# A nanobody against a DUF177 protein: hydrophobic side chains beside acidic ones

How do you cover a greasy patch of protein when carboxylates lie right beside it? Hydrophobic side chains favor burial, while charged groups and exposed backbone need new partners if they are to give up their water. That is the problem posed by our target, a DUF177 domain-containing protein from Acholeplasmataceae.

Here is the target sequence, possibly one domain of the protein: MKWSLQQLKKFNNEVHEFSYEPNLKARTLETHDILDIKSLHVEGTLKEISFNRFEVLFTITGILVLEDAVTLEEIDYPVDLECEEICDTQMNADEDIYFIEKNTLDLDELVWINIILHKPMRVSNSD

And here is the starting nanobody: QVQLQESGGGLVQAGGSLRLSCAASGTTFRIKLMGWYRQAPGKERELVASIISGGITQYADSVKGRFTISRDNAKNTVYLQMNSLKPEDTAVYYCAVKVLLGRGSGIFEDYWGQGTQVTVSS

Predicted structure:
């Protein structure tokens, strides 16, 4: 799910609700420990909070398939995450914000980043 | 580099309480997530509780209602208040943090403390 900056501005500073099921299975190849995604549901709200700055509040529910660090077995890992992202068209190295690149807010990328943040940390022999 | 120093472990009777602390030092800007894992002998290290910089928390089902996680962002310190302790809570408790590497990247580096022993006697 994506919005152009033009679409975002048409919300006229009202709270915009969204609900969808992202397909992030291909993104698991970027990781060592997420083997698959069985289900993923995202719902939340988007609001402009200042000029070209947007607050995205969302929940991620679903099932990750993780590799157990000890047994190497596949584990169905349920997720139920509450997330907040502040998105801006201006890049700022010193703020915890998501940069709206090419005037496009990519909700799939926000979802992925939050899955990576909240997934269990692995203990490995290379620690 | 981030260094983690745990404190507050020890021996306590069942039904008792302990408060764990973990202070982060070094290059601590952009610590996004702080938390506690535990590992009992012969078992896998498991998440106990975590808290992000915005204050959202997660808990293992086995500790909900008994344990409370909190953080002081100004001190880069995370706390675990453990109440109504049971013998099955006996483990080494590890402080854990995720640090955001570079702005807007979504890439995190993970750091572990050395652990503090919690022993709950029956």
């Amino acid at each position: 799910m994506k919005w152009s900056l033009q679409q975002l501005k048409k919300f006229n500073n009202e709270v915009h609700e969204f609900s969808y099921e992202p397909n992030l299975k291909a993104r698991t190849l970027e990781t060592h420990d997420i083997l698959d995604i069985k289900s993923l549901h995202v719902e939340g709200t988007l609001k402009e909070i200042s000029f070209n700055r947007f607050e995205v509040l969302f929940t991620i529910t679903g099932i990750l398939v993780l590799e157990d660090a000890v047994t190497l077995e596949e584990i169905d890992y349920p997720v139920d995450l509450e997330c907040e992202e502040i998105c801006d068209t201006q890049m700022n190295a010193d703020e915890d914000i998501y940069f709206i690149e090419k005037n496009t807010l990519d909700l799939d990328e926000l979802v992925w980043i939050n899955i990576i943040l909240h997934k269990p940390m692995r203990v490995s022999n290379s620690d | 580099q981030v260094q983690l120093q745990e404190s507050g472990g020890g021996l306590v009777q069942a039904g008792g309480s302990l408060r764990l602390s973990c202070a982060a030092s070094g290059t601590t800007f952009r610590i996004k997530l702080m938390g506690w894992y535990r590992q009992a002998p012969g078992k896998e290290r498991e998440l106990v509780a975590s808290i992000i910089s915005g204050g959202i928390t997660q808990y293992a089902d086995s500790v909900k209602g008994r344990f409370t996680i909190s953080r002081d962002n100004a001190k880069n310190t995370v706390y675990l208040q453990m109440n109504s302790l049971k013998p099955e809570d006996t483990a080494v408790y590890y402080c854990a943090v995720k640090v955001l590497l570079g702005r807007g990247s979504g890439i995190f580096e993970d750091y572990w403390g050395q652990g503090t022993q919690v022993t709950v006697s029956s």

Numbering runs sequentially along each chain, without an antibody scheme. All structures and binding outcomes here come from computational prediction, not measurement.

At the start, the binder's Leu33, Lys98 and Phe108 gather around Leu117 on a target helix. Its Tyr37, Ala96, Asp110 and Trp112 surround target Met121, and its Lys32 forms a salt bridge with target Asp96. We compare each candidate with the incumbent, the best design so far, from which it is made.

## Around the target's helix and methionine

Our first candidate combines Ile52Thr in CDR2 with Tyr111Arg in CDR3, and predicted affinity increases. Before and after, binder position 52 only grazes target Leu117 and His118, as position 111 does target Met121. Binder Arg30 gains packing against target Asp96, but the contacts offer no clear explanation. Both substitutions are carried forward.

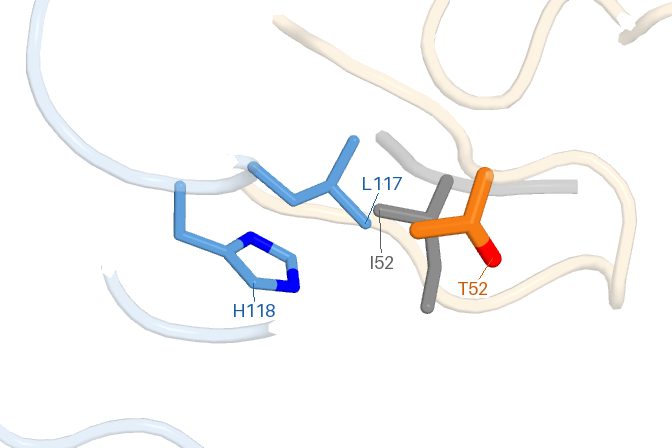
Ile52Thr beside target Leu117 and His118, with the old side chain gray, the new one orange and target residues blue. Dashes in these pictures mark polar contacts in a single prediction; the discussion ignores those that don't recur across predictions.

Next come Ala96Trp and Lys98Pro in CDR3, which are predicted to diminish binding greatly. In the incumbent, both positions touch target Met121, and Lys98 also hydrogen-bonds to the backbone of target Ile116 and Lys119. The candidate cannot be placed reliably, so crowding by tryptophan and the loss of lysine's bonds remain conjectures.

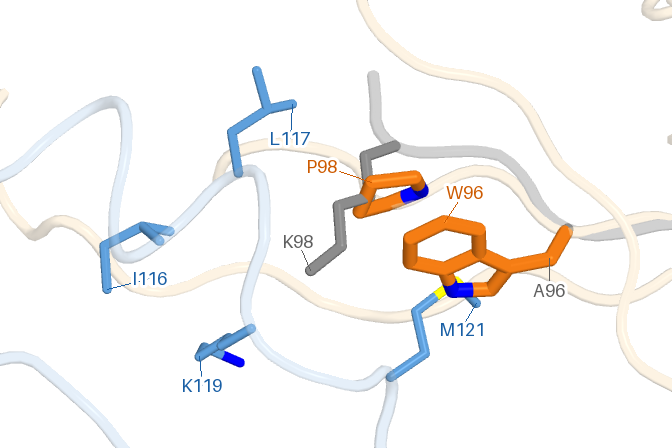
Lys98Pro and Ala96Trp, overlaid on the incumbent's pose, with target Ile116, Leu117, Lys119 and Met121.

Pair Lys98Ala with the reversion Arg111Tyr, and predicted affinity decreases sharply. No trustworthy complex emerges. Alanine could not reach the target backbone as lysine does, which makes it the likelier culprit, though the two substitutions are not separated.

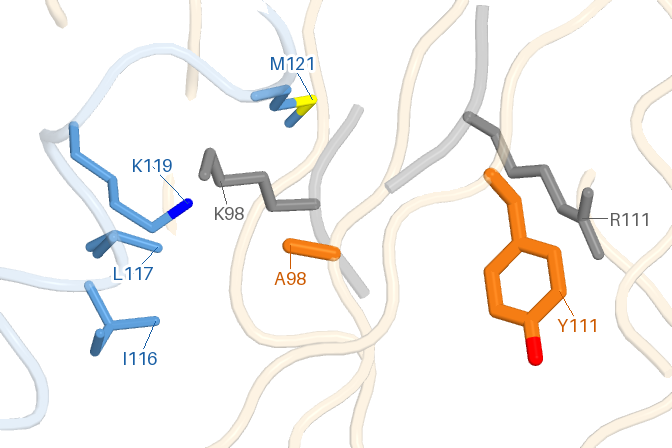
Lys98Ala and Arg111Tyr with target Ile116, Leu117, Lys119 and Met121.

Arg30Lys in CDR1, together with Phe108Tyr in CDR3, is expected to hurt. The arginine hydrogen-bonds to the backbone of target Glu95, whereas lysine hardly reaches that acidic loop. The tyrosine keeps target Ile116 and Leu117 but loses Ile113. Either loss could matter.

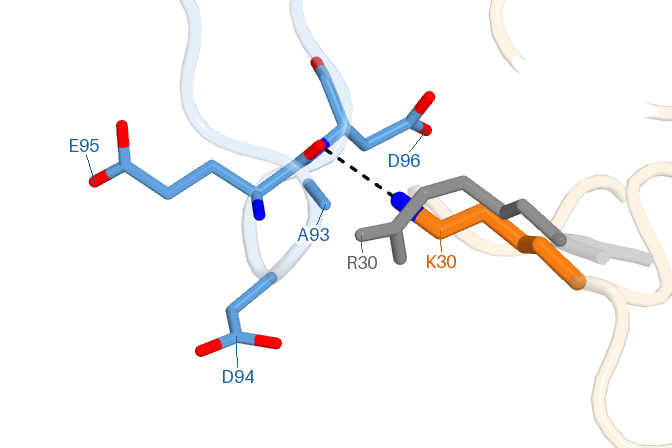
Arg30Lys beside target Ala93, Asp94, Glu95 and Asp96.

The combination of Thr52Glu and Asp110Phe is computed to be strongly unfavorable, and its binding geometry is uncertain. Binder Asp110, in CDR3, rests against target Met121, where a phenyl ring may be too large. Alternatively, the new glutamate may sit poorly near an already acidic surface.

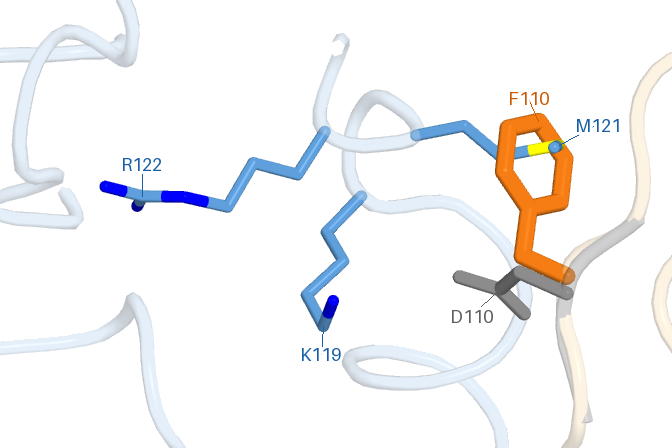
Asp110Phe, overlaid on the incumbent's pose, with target Lys119, Met121 and Arg122.

With Arg103Val and Phe108Trp, both in CDR3, we see a large decrease in predicted affinity. The incumbent's Arg103 lies against target Met91, and its Phe108 covers Ile113, Ile116 and Leu117 on the target helix. Valine may be too short or tryptophan too broad, but we have no dependable structure to check.

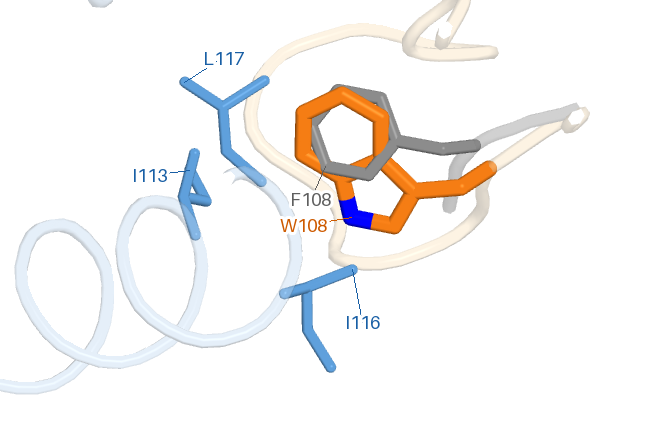
Phe108Trp with target Ile113, Ile116 and Leu117.

Now take Lys98Trp alone, which is expected to hurt badly. The candidate has no well-defined placement, but this time one position is responsible. Binder Lys98 sits near the like charge of target Lys119, which looks like a flaw. Yet its carbon chain packs against target Leu117 and Met121 while it hydrogen-bonds to the backbone, a double role that a rigid ring probably cannot fill.

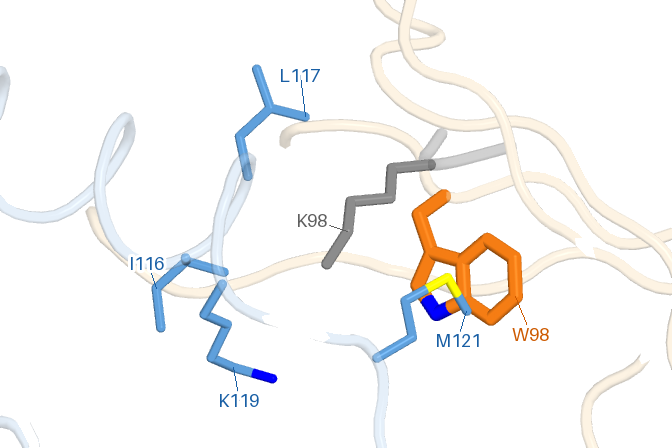
Lys98Trp with target Ile116, Leu117, Lys119 and Met121.

Thr52Gln with Phe108Leu is predicted to diminish binding severely, leaving the new contacts unresolved. Leucine is still hydrophobic, but it may not span the target helix as phenylalanine does. We cannot exclude a cost from the glutamine.

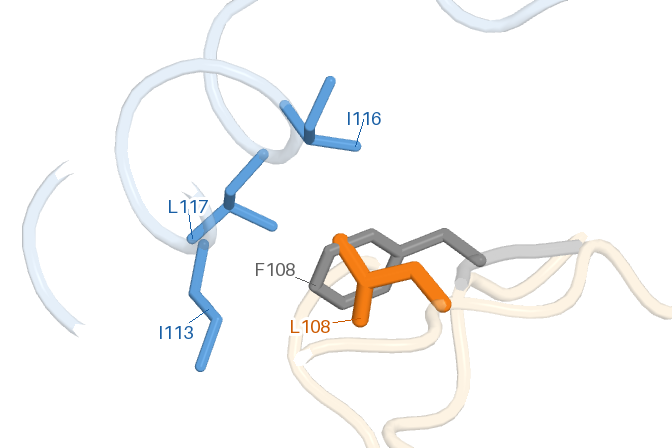
Phe108Leu with target Ile113, Ile116 and Leu117.

For Lys32His in CDR1 plus Lys98Phe, the computed result is highly unfavorable, with no convincing arrangement of the two proteins. A mostly neutral histidine would give up the salt bridge to target Asp96, and phenylalanine's side chain cannot donate hydrogen bonds to the target backbone.

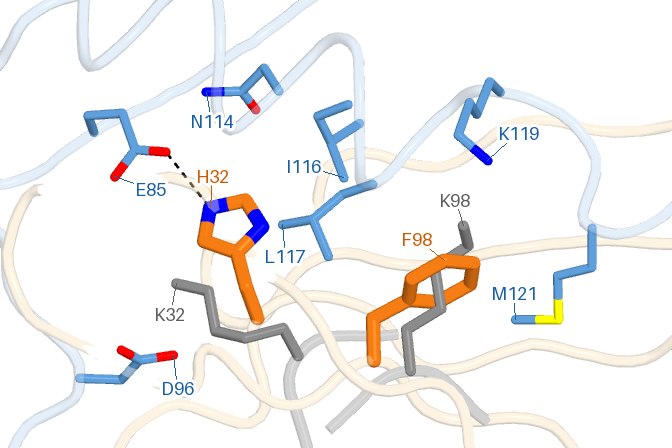
Lys98Phe and Lys32His with target residues including Asp96, Ile116, Leu117, Lys119 and Met121.

## The tip and base of CDR3

Gly104Thr and Ser105Asn together leave predicted affinity about the same. Both original residues merely brush the target. The threonine finds no lasting partner, while the asparagine meets target Tyr98 and hydrogen-bonds to the backbone of target Phe99. New contacts need not bring a net gain, and the incumbent stays.

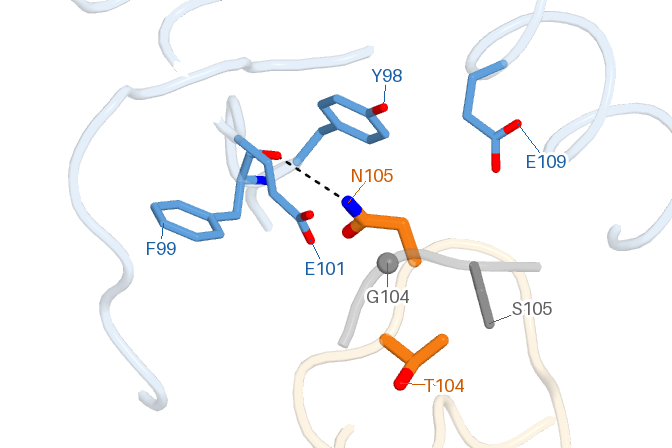
Ser105Asn and Gly104Thr with target Tyr98, Phe99, Glu101 and Glu109.

At the base of the loop, Ala96Ile is computed to be unfavorable. Both side chains touch target Met121, and binder Lys98 even gains a hydrogen bond to the backbone of target Leu117. The contacts do not explain the decline; perhaps a branched side chain strains this spot.

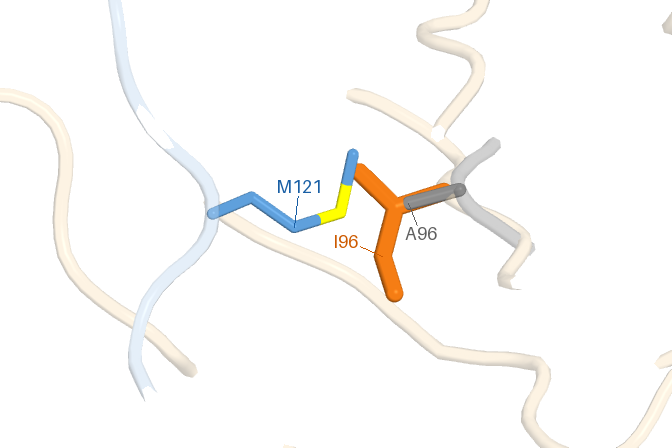
Ala96Ile beside target Met121.

## CDR2 and the acidic strand

Moving to CDR2, we have Gly54Arg and Ile56Tyr, which are predicted to boost binding greatly. Where glycine scarcely touches the target, arginine forms salt bridges with target Glu84 and Asp96, hydrogen-bonds to their backbones and leans on target Ile86. Tyrosine keeps isoleucine's packing against target Glu84, adds a hydrogen bond to it and reaches target Glu82.

Both side chains offer donors to an acidic surface, which plausibly explains the gain. The pair goes forward as the new incumbent.

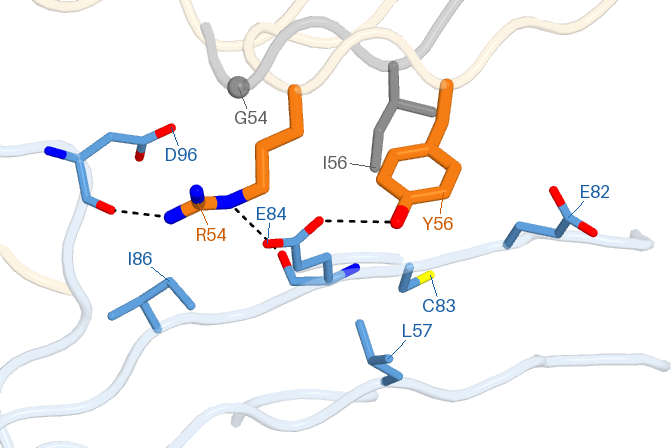
Gly54Arg and Ile56Tyr with target residues including Glu82, Glu84, Ile86 and Asp96.

On that background, Arg54His decreases predicted affinity steeply. Histidine still touches target Glu84 and Asp96, but the salt bridges and backbone hydrogen bonds disappear. This single substitution suggests that arginine's charge and reach matter more than simply filling the space.

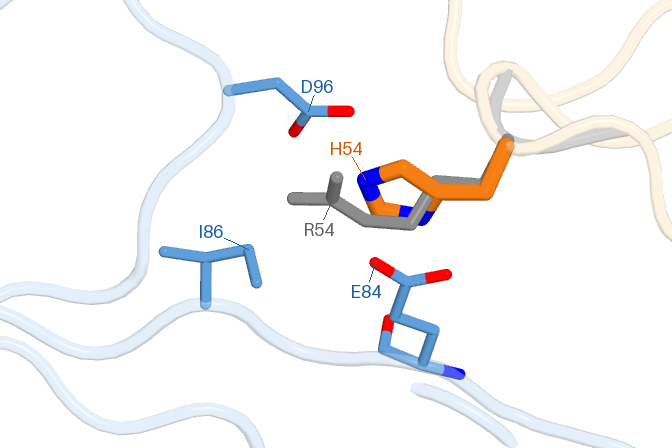
Arg54His with target Glu84, Ile86 and Asp96.

What about Arg54Lys, accompanied by Gly106Gln in CDR3? The pair is expected to hurt. Lysine retains the salt bridge and backbone bond to target Asp96 but only packs against target Glu84. The glutamine adds a hydrogen bond to target Glu109 and contact with Ile113. Its own effect is unknown, but a reasonable reading is that arginine's broad guanidinium bridges the acids better than an amine can.

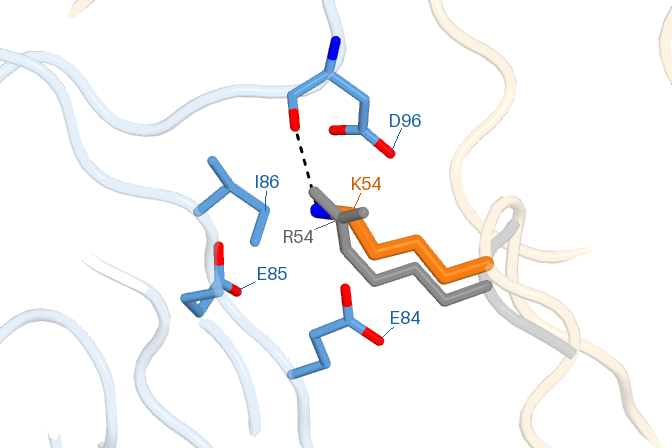
Arg54Lys with target Glu84, Glu85, Ile86 and Asp96.

Tyr56Leu plus Gly106Ser is predicted to diminish binding by a wide margin. Leucine touches target Cys83 in place of Glu82 and Glu84, and it lacks tyrosine's hydroxyl. Serine settles against the target helix, while binder Lys98 loses its backbone bonds to target Leu117 and Lys119. Either substitution could lie behind this wider disturbance.

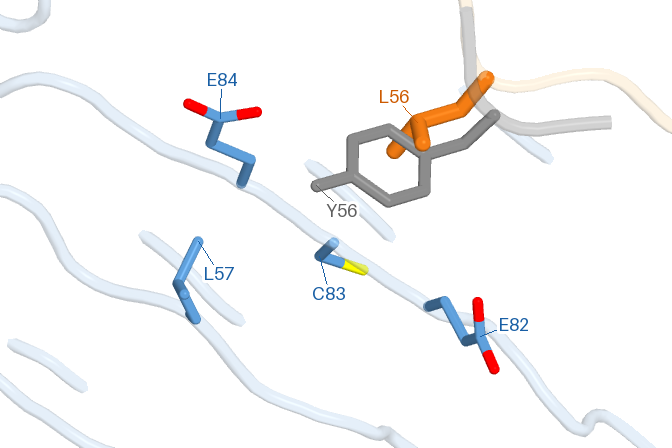
Tyr56Leu with target Leu57, Glu82, Cys83 and Glu84.

## CDR3 and its neighbors

Back in CDR3, Asp110Pro is expected to help. Proline packs against target Met121, as aspartate does, and binder Arg30 gains a hydrogen bond to the backbone of target Asp94. A compact, nonpolar ring may suit methionine better than a carboxylate does, and it may also steady the loop. This candidate becomes the incumbent.

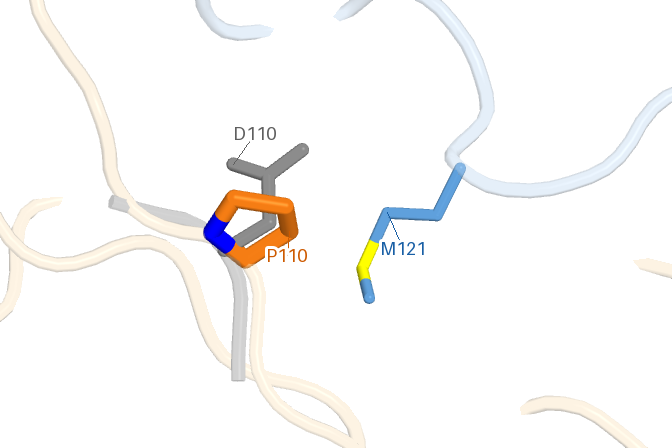
Asp110Pro beside target Met121.

Ser105Tyr is computed to be roughly neutral. Serine skims target Ile113, and tyrosine makes no persistent contact, although binder Arg103 picks up target Ala93. We keep the incumbent.

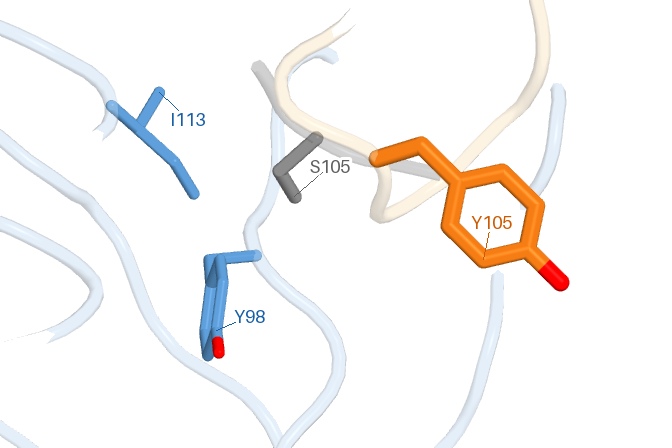
Ser105Tyr with target Tyr98 and Ile113.

When Ser105Tyr comes with Ser53Phe in CDR2, predicted affinity is essentially unchanged. Here the tyrosine does lie against target Tyr98 and Ile113. The phenylalanine trades serine's hydrogen bond to target Asp96 for packing, and binder Arg54 loses its bond to the backbone of target Glu84. Gains and losses may cancel, and neither substitution is kept.

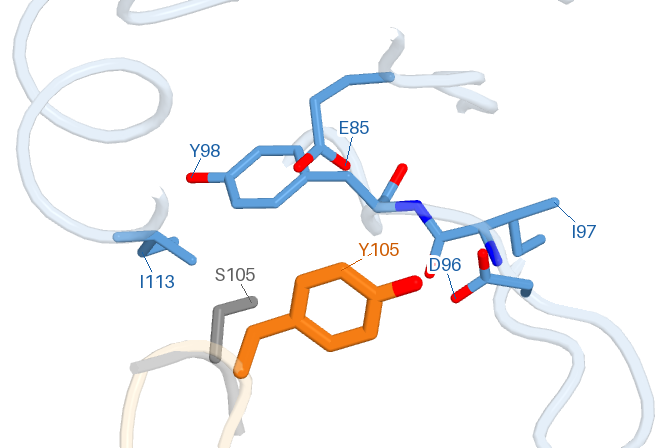
Ser105Tyr with target residues including Asp96, Tyr98 and Ile113.

## The whole interface

The best design carries Ile52Thr, Gly54Arg, Ile56Tyr, Asp110Pro and Tyr111Arg. It is predicted to bind far better than the start, and its interface is modelled with confidence.

Its sequence is: QVQLQESGGGLVQAGGSLRLSCAASGTTFRIKLMGWYRQAPGKERELVASITSRGYTQYADSVKGRFTISRDNAKNTVYLQMNSLKPEDTAVYYCAVKVLLGRGSGIFEPRWGQGTQVTVSS

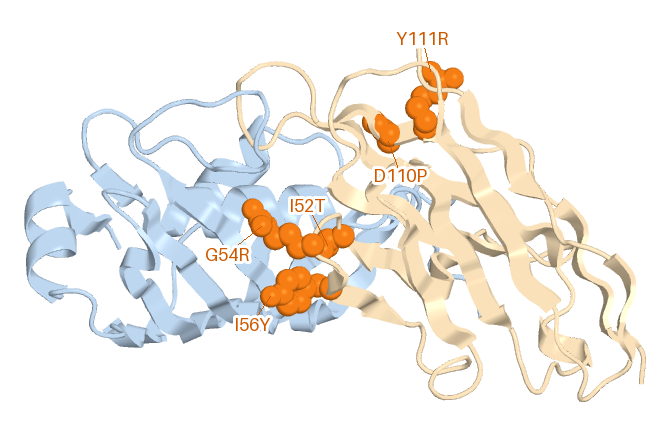
The final complex, with the target pale blue, the binder pale orange and side chains that differ from the start as orange spheres.

So what does this target want? At its acidic surface, the predictions favor positive charges and hydrogen-bond donors: binder Arg54 between target Glu84 and Asp96, with binder Tyr56 alongside. At the end of the target helix, they favor binder Lys98, which combines nonpolar packing with backbone hydrogen bonds. Around target Met121, they favor compact, nonpolar residues, the binder's Ala96 and Pro110.

They also support keeping binder Phe108 on the helix and binder Arg30 and Lys32 at the acidic loop, although those positions change only alongside others. Extra contacts from binder position 105 bring no predicted benefit. What the predictions discourage is enlarging binder Ala96, replacing binder Lys98 just because a like charge is near, or trading the polar bonds of binder Arg54 for packing alone.